Interviewer: The target is the ATP-dependent Clp protease adapter protein ClpS, from an unclassified Rhizobium.

Its sequence: MSDNDIALKPKARSKPKLDRPKLYKVILVNDDFTPREFVIMVLKAVFRMSEETGYRVMLTAHKLGTSVVVVCAKDIAETKAKEAVDFGKEAGFPLMFVTEPEE

The starting nanobody: QVQLVESGGGSVQAGGSLRLSCAASGNTSFINVAGWFRQAPGKEREGVAALNVFSGRTYYADSVKGRFTVSLDNAKNTVYLQMNSLKPEDTALYYCAASLGLLSRFLTDLGTIDYWGQGTQVTVSA

Backbone model:
Amino acid sequence: MSDNDIALKPKARSKPKLDRPKLYKVILVNDDFTPREFVIMVLKAVFRMSEETGYRVMLTAHKLGTSVVVVCAKDIAETKAKEAVDFGKEAGFPLMFVTEPEE
Amino acid sequence: QVQLVESGGGSVQAGGSLRLSCAASGNTSFINVAGWFRQAPGKEREGVAALNVFSGRTYYADSVKGRFTVSLDNAKNTVYLQMNSLKPEDTALYYCAASLGLLSRFLTDLGTIDYWGQGTQVTVSA
């Protein structure tokens, strides 16, 4: 004798959904001093891009001033952006990644 | 894929010099850090010297500062370790290594190393 109690938790009034995670963009900011191969290396190392995808992201930033690299949870976006900037700092290049909310 | 092949090892008397070479082949355009490790019998592998491939910044273990120099020849895709004033305690198997990671972690965190060479023996007699 199985009890198919699919019913039903009573439908309690749920609280409004207040805790949906907001997503954040990580954005590569163009500069004229960081070598192309270095930018692609960082995109591969930190963001797991292929060389081809990294090249396209780098070229987009060059043409448009910025390029969206990834969209993810805030804490991950900030961590990855800082990690990527640290590669530039250590090498002495002005490489910049920033985060902003995705609406 | 990257392949690293060391050469230049051998035997020398204390006070002598040797120059190790590490030829890299394959897709090396995105290697950030290259350098050298060594392992003496009965000891753990330890970092010796490293450089950032793009900037040329270098980092050395305290035990070799002032005696060893790491350098890069981009045209040949080759990393060198010039070892001067050699001591018997420098006797070890020397490994070339490369990483996409940070220079600051290279010599102290073996888990960050992406590619290893096979090693070349250096023996320094008293």

Designer: Every structure and change in binding discussed here is predicted, not measured.

Interviewer: Numbering sequentially along each chain, can I order the nanobody mutation Leu100 to Asp, in CDR3, without worrying about losing binding?

Designer: Yes, predicted binding improves greatly, making this the best design so far. Leu100 lies against the target's Lys44, whereas Asp rests on its Ala45. The binder's Ser29 gains a hydrogen bond to Lys44, and its Asn52 and Ser55 engage the target's Ala91, although its Phe30 loses contact with Ile40, Met41 and Glu51. A compact, polar residue may let the loops settle more favourably.

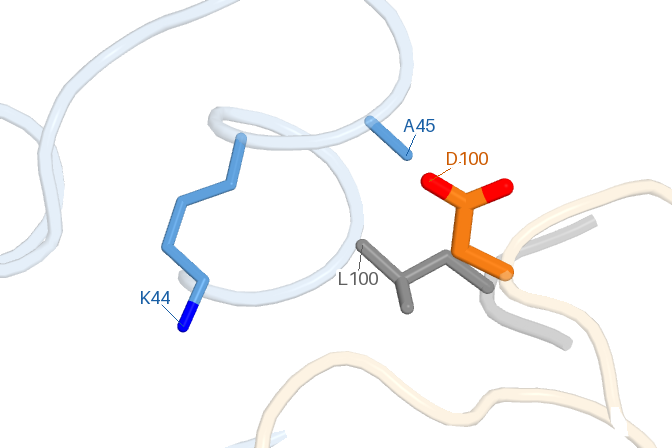
Leu100 to Asp beside Lys44 and Ala45, with the old side chain gray, the new one orange and target residues blue. In every panel, a dashed line is a polar contact in that particular model; the description keeps to bonds found in a majority of the models.

Interviewer: Is Asp100 to Arg favourable or unfavourable for binding?

Designer: Strongly unfavourable, by the prediction. Asp sits against the target's Ala45, while Arg only grazes Ala45 and Phe87. A long, positive side chain probably fits poorly here, close to the target's own positive Lys44.

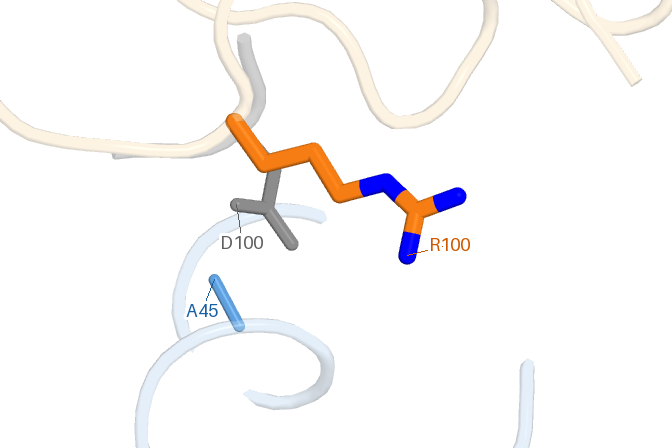
Asp100 to Arg, with the target's Ala45.

Interviewer: Is the Leu102 to Thr mutant, also in CDR3, predicted to be the better binder?

Designer: No, it is predicted to be worse. Leu102 spans Asp86, Phe87 and Glu90 on a target helix, and the shorter Thr no longer reaches Asp86. The binder's Ser104 also loses a hydrogen bond to Glu90, which a new one from its Ser29 to the target's Glu51 apparently cannot offset.

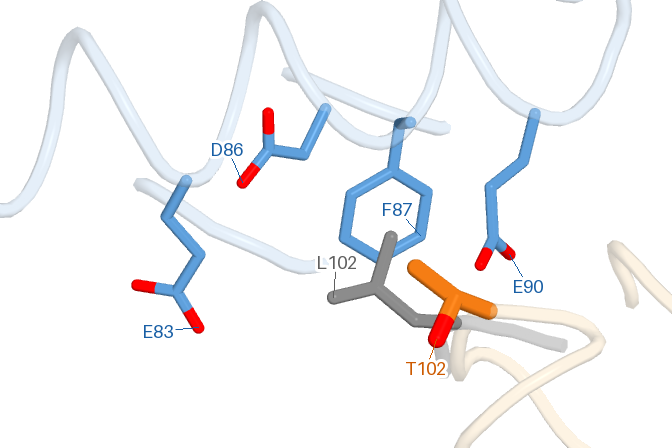
Leu102 to Thr, with the target's Glu83, Asp86, Phe87 and Glu90.

Interviewer: Does Gly101 to Ala outperform the best design so far?

Designer: No, they perform alike in the predictions, so Gly stays. Either residue only brushes the target's Phe87. The added methyl group seems to be tolerated without finding anything useful to cover.

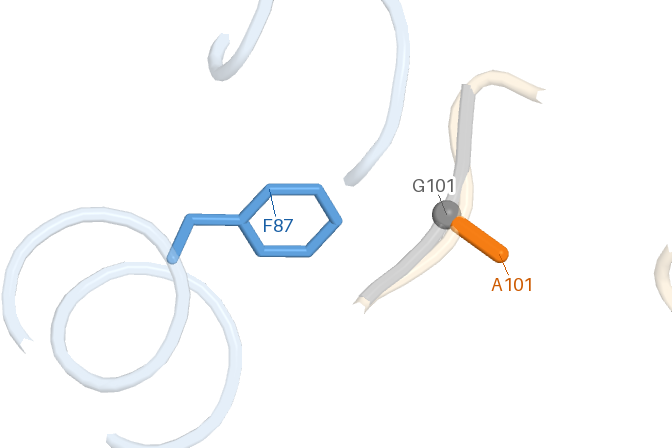
Gly101 to Ala, with the target's Phe87.

Interviewer: Would Asp100 to Phe be considered an affinity-maturing mutation?

Designer: No, it sharply erodes predicted affinity. The contact with the target's Ala45 disappears, and the ring makes only glancing contact with Phe87. Taken with Leu and Arg, this suggests that bulk is unwelcome at position 100, whether charged or hydrophobic.

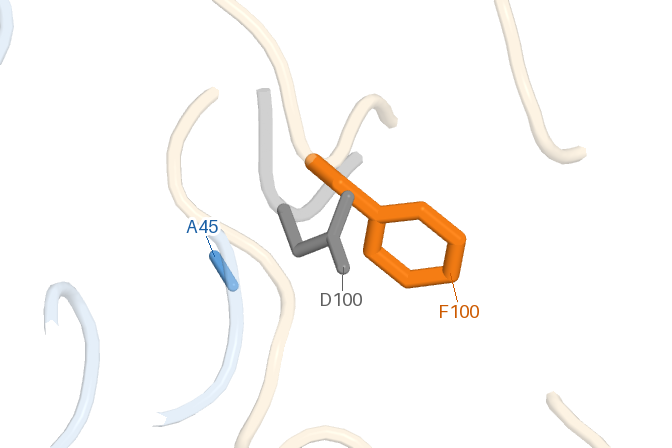
Asp100 to Phe, with the target's Ala45.

Interviewer: If we introduce Phe54 to Lys in CDR2, should we expect the binder to improve?

Designer: No, expect a steep decline. Phe54 nestles among the target's Glu37, Phe38, Met41 and Phe93, and Lys keeps only Phe38. The binder's Ser55 switches its hydrogen bond from the backbone of Ala91 to that of Glu90, while the Ser29 bond to Lys44 and the Asn52 contact with Ala91 vanish. A flexible, charged chain is probably a poor substitute for a ring in this largely hydrophobic patch.

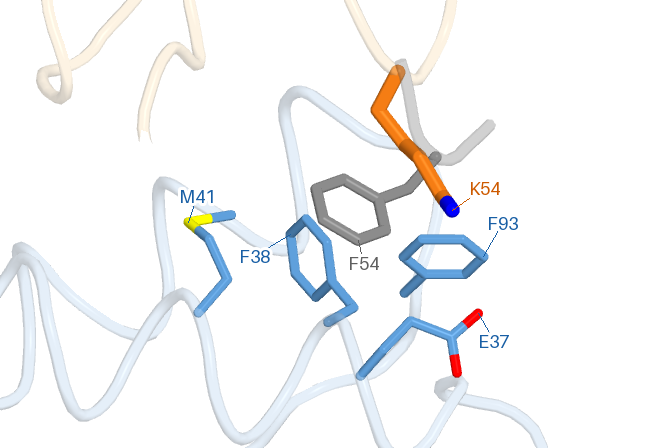
Phe54 to Lys, with the target's Glu37, Phe38, Met41 and Phe93.

Interviewer: Can I order Leu103 to Arg, in CDR3, and count on keeping binding?

Designer: No, binding likely drops a long way. Leu103 uses its backbone to hydrogen-bond with the target's Glu90. Arg could in principle do the same, but the mutant cannot be placed reliably on the target, so the contacts leave the loss unexplained.

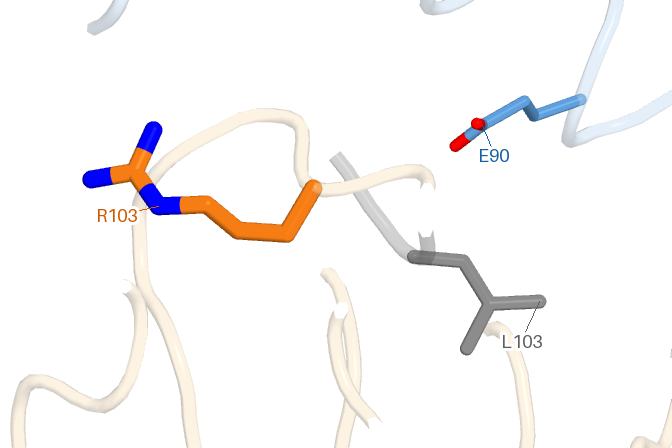
Leu103 to Arg laid onto the earlier design's pose, with the target's Glu90.

Interviewer: How about Asn52 to Leu in CDR2: favourable or unfavourable?

Designer: Favourable in the prediction, and it becomes the best design so far. Asn contacts the target's Ala91, while Leu leans on Glu90, perhaps covering the nonpolar stem of that side chain. The binder's Asp100 also gains a salt bridge with the target's Arg48. In exchange, its Phe54 loses contact with Phe93 and its Arg57 loses a hydrogen bond to the Lys89 backbone, so the benefit is hard to assign to any one contact.

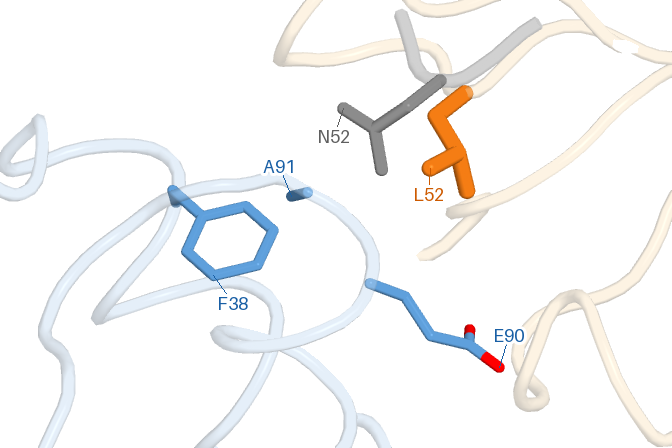
Asn52 to Leu, with the target's Phe38, Glu90 and Ala91.

Interviewer: Is the Gly101 to Ser mutant predicted to bind better?

Designer: No, it is predicted to be comparable, and Gly is retained. Like Gly and Ala, Ser merely skims the target's Phe87, and its hydroxyl finds no partner on the target. These small residues look interchangeable here.

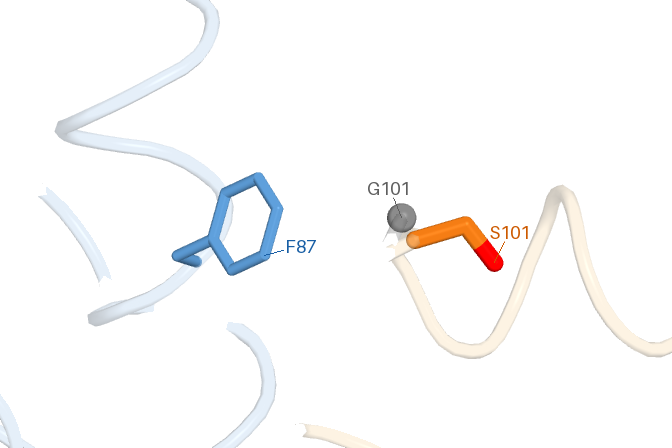
Gly101 to Ser, with the target's Phe87.

Interviewer: Does Leu102 to Ala outperform the best design so far?

Designer: No, its computed binding is far poorer. Ala holds on to the target's Phe87 but gives up Asp86 and Glu90. A lone methyl group presumably leaves bare much of the helix surface that Leu covers.

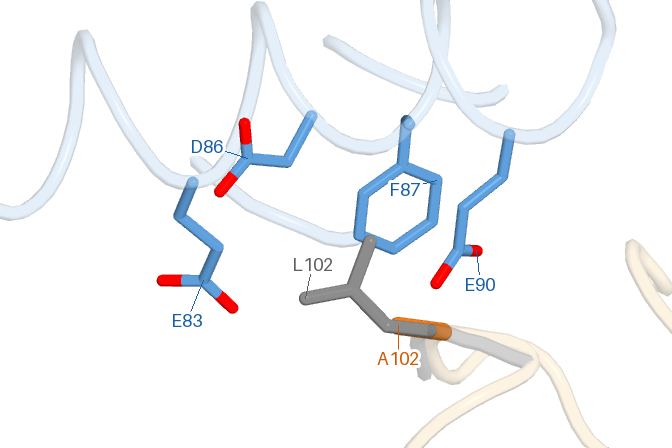
Leu102 to Ala, with the target's Glu83, Asp86, Phe87 and Glu90.

Interviewer: Would Asp100 to Gly count as affinity maturation?

Designer: No, predicted affinity stays about flat, and Asp remains. Gly gives up the salt bridge with the target's Arg48 and comes only lightly against Met41, Ala45 and Phe87. That is informative: the advantage of Asp over Leu, Arg and Phe may owe more to its small size than to its charge.

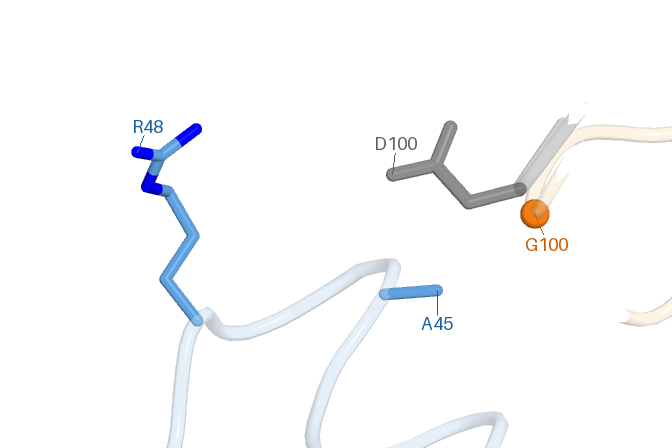
Asp100 to Gly, with the target's Ala45 and Arg48.

Interviewer: If we introduce Leu102 to Tyr, should we expect an improvement?

Designer: No, expect a large decline. Tyr keeps the contacts with the target's Asp86, Phe87 and Glu90, and even adds a hydrogen bond to the backbone of Glu83, so the contacts don't account for the result. The broad, rigid ring may simply fit less comfortably than Leu.

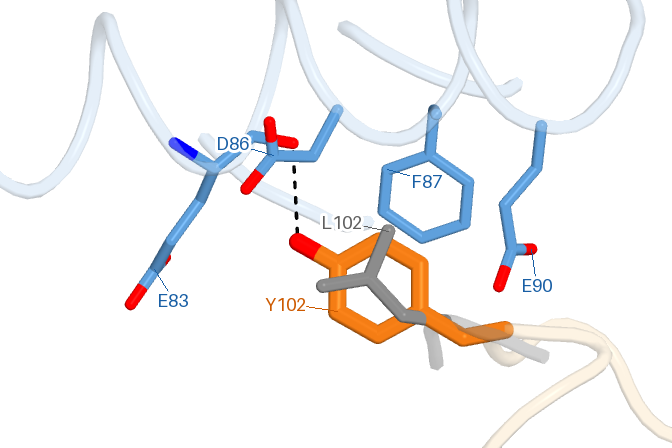
Leu102 to Tyr, with the target's Glu83, Asp86, Phe87 and Glu90.

Interviewer: Can I order Ser29 to Arg, in CDR1, without risking a loss of binding?

Designer: Yes, binding is expected to improve, and this is now the best design so far. Ser hydrogen-bonds to the target's Lys44, whereas Arg forms salt bridges with its Glu37 and Glu51. Next door, the binder's Phe30 settles against Ile40, Met41 and Lys44, though its Asp100 loses the bridge to Arg48. The long, positive side chain seems well matched to these acidic residues, and the restored Phe30 packing may help too.

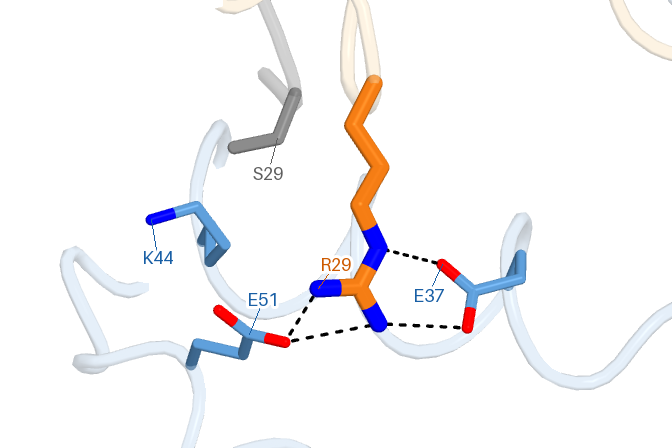
Ser29 to Arg, with the target's Glu37, Lys44 and Glu51.

Interviewer: Is Arg57 to Met, in CDR2, favourable or unfavourable?

Designer: Neither; it looks neutral in the prediction, so Arg is kept. In the current model, Arg57 hydrogen-bonds to the backbone of the target's Lys89 and Glu90 and lies against Ala91. Met keeps only the Ala91 contact. Those bonds may be worth little overall, since water can satisfy the same groups.

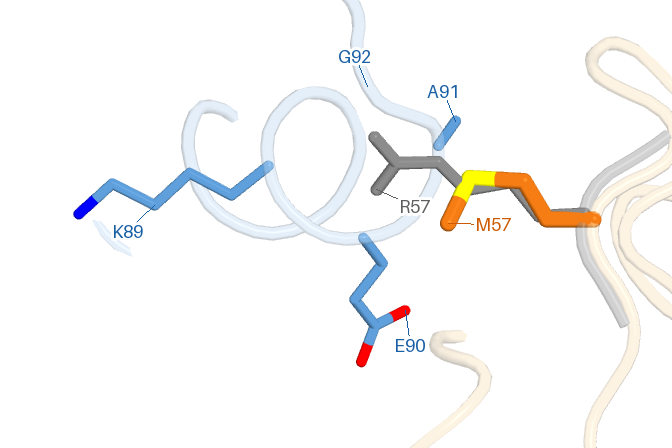
Arg57 to Met, with the target's Lys89, Glu90, Ala91 and Gly92.

Interviewer: Is the Ser55 to Leu mutant, in the same loop, predicted to be the better binder?

Designer: No, it is predicted to be much worse. Ser55 tucks against the target's Ala91 and hydrogen-bonds to its backbone. Leu has no hydroxyl to offer and lies against the loop residues Gly92 and Phe93 instead. That packing appears to be a poor trade for a close polar fit.

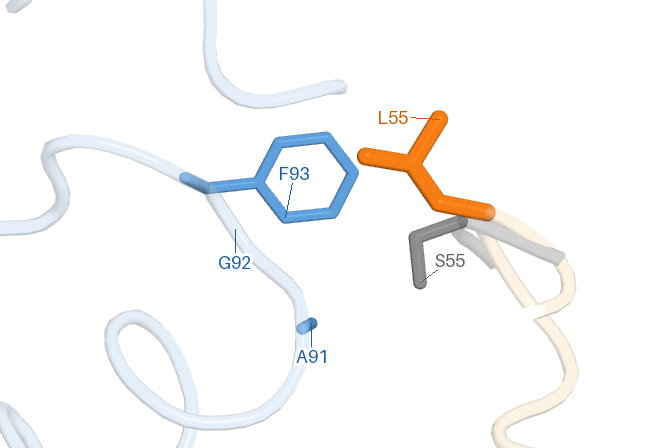
Ser55 to Leu, with the target's Ala91, Gly92 and Phe93.

Interviewer: Does Leu102 to Asn outperform the best design so far?

Designer: No, it is predicted to underperform. Like Thr, Asn keeps the target's Phe87 and Glu90, loses Asp86, and costs the binder's Ser104 a hydrogen bond to Glu90. The binder's Leu103 gains some packing against Glu90, but a short, polar residue at 102 again seems an inadequate replacement.

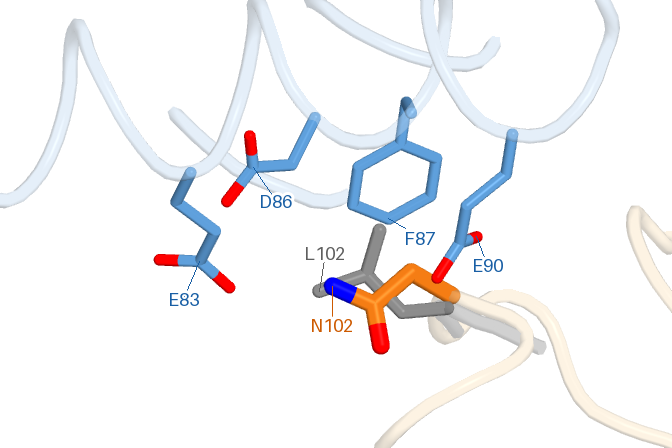
Leu102 to Asn, with the target's Glu83, Asp86, Phe87 and Glu90.

Interviewer: Would Ser55 to Asp be an affinity-maturing mutation?

Designer: No, predicted affinity falls heavily. No trustworthy bound arrangement emerges, so there are no new contacts to compare. One possibility is that Asp, like Leu, is larger than Ser and cannot donate a side-chain hydrogen bond to the backbone of the target's Ala91.

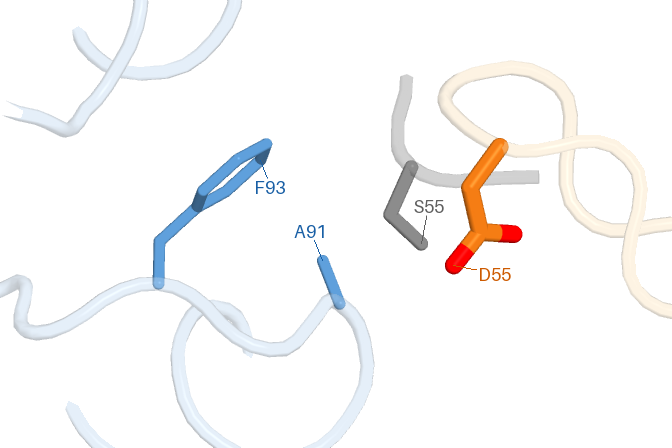
Ser55 to Asp, with the target's Ala91 and Phe93.

Interviewer: Should we expect the binder to improve with Phe54 to Arg?

Designer: No, expect a severe decline. Phe54 here contacts the target's Glu37, Phe38, Met41 and Phe93, while the mutant's position on the target is too uncertain to interpret. Together with Lys, it suggests that a positive charge cannot replace the aromatic ring, even with Glu37 nearby.

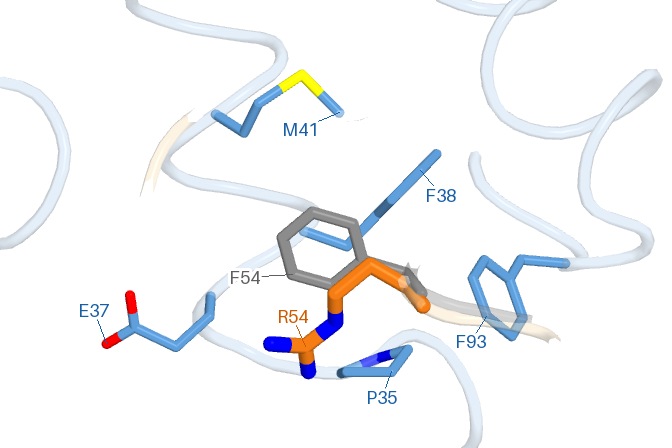
Phe54 to Arg laid onto the earlier design's pose, with the target's Pro35, Glu37, Phe38, Met41 and Phe93.

Interviewer: Can I order Leu102 to Lys without worrying about binding?

Designer: No, binding is predicted to drop. Lys reaches the target's Asp86, Phe87 and Glu90 just as Leu does, but makes no salt bridge with either acid. Meanwhile, the binder's Arg105 loses its salt bridge with the target's Glu83. The extra charge may unsettle the loop while earning nothing in return.

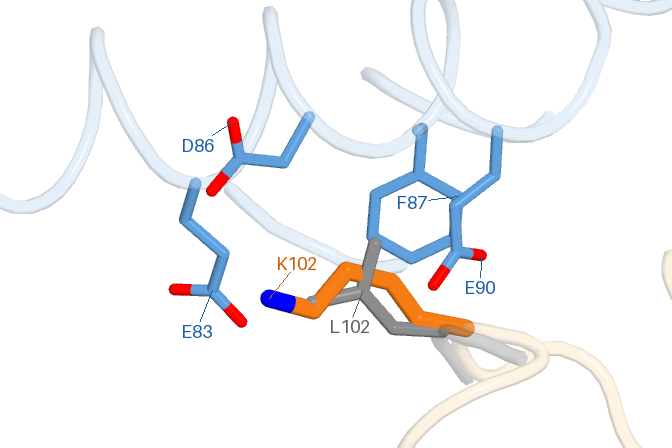
Leu102 to Lys, with the target's Glu83, Asp86, Phe87 and Glu90.

Interviewer: Which design comes out best overall?

Designer: The one carrying Leu100 to Asp, Asn52 to Leu and Ser29 to Arg. It is predicted to bind far better than the starting nanobody, and its interface is modelled with confidence.

Its sequence: QVQLVESGGGSVQAGGSLRLSCAASGNTRFINVAGWFRQAPGKEREGVAALLVFSGRTYYADSVKGRFTVSLDNAKNTVYLQMNSLKPEDTALYYCAASDGLLSRFLTDLGTIDYWGQGTQVTVSA

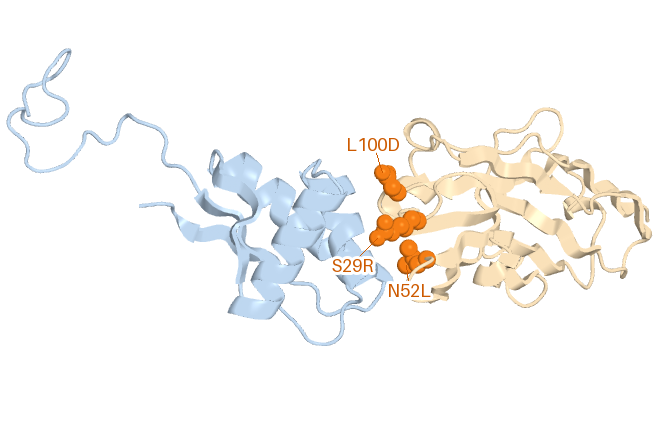
The final complex, with the target pale blue, the binder pale orange and the side chains that differ from the start as orange spheres.

Interviewer: What does this target want from a binder?

Designer: The predictions favour hydrophobic anchors with well-placed polar groups around them. The binder's Phe54 covers the target's Phe38, Met41 and Phe93, and its Leu102 lies across Asp86, Phe87 and Glu90, where smaller, polar, charged and aromatic replacements all fare worse. Leu is also preferred to Asn at binder position 52, beside the target's Glu90 and Ala91.

Among the polar groups, they favour Arg at binder position 29, reaching the target's Glu37 and Glu51, and a small hydrogen-bond donor, Ser, at 55, against Ala91. The binder's Leu103 and Ser104 hydrogen-bond to the target's Glu90, and its Arg105 pairs with Glu83. Binder position 100 does best with something compact, Asp or Gly. There is more freedom at 101, which accepts Gly, Ala or Ser, and at 57, which accepts Arg or Met.

The predictions argue against bulk at 100, Leu or Asp at 55, and positive charge at 54, 102 or 103. An acidic target residue nearby is not reason enough to add Arg or Lys: the mutation of that kind that improves predicted binding, at 29, forms salt bridges without sacrificing a hydrophobic side chain.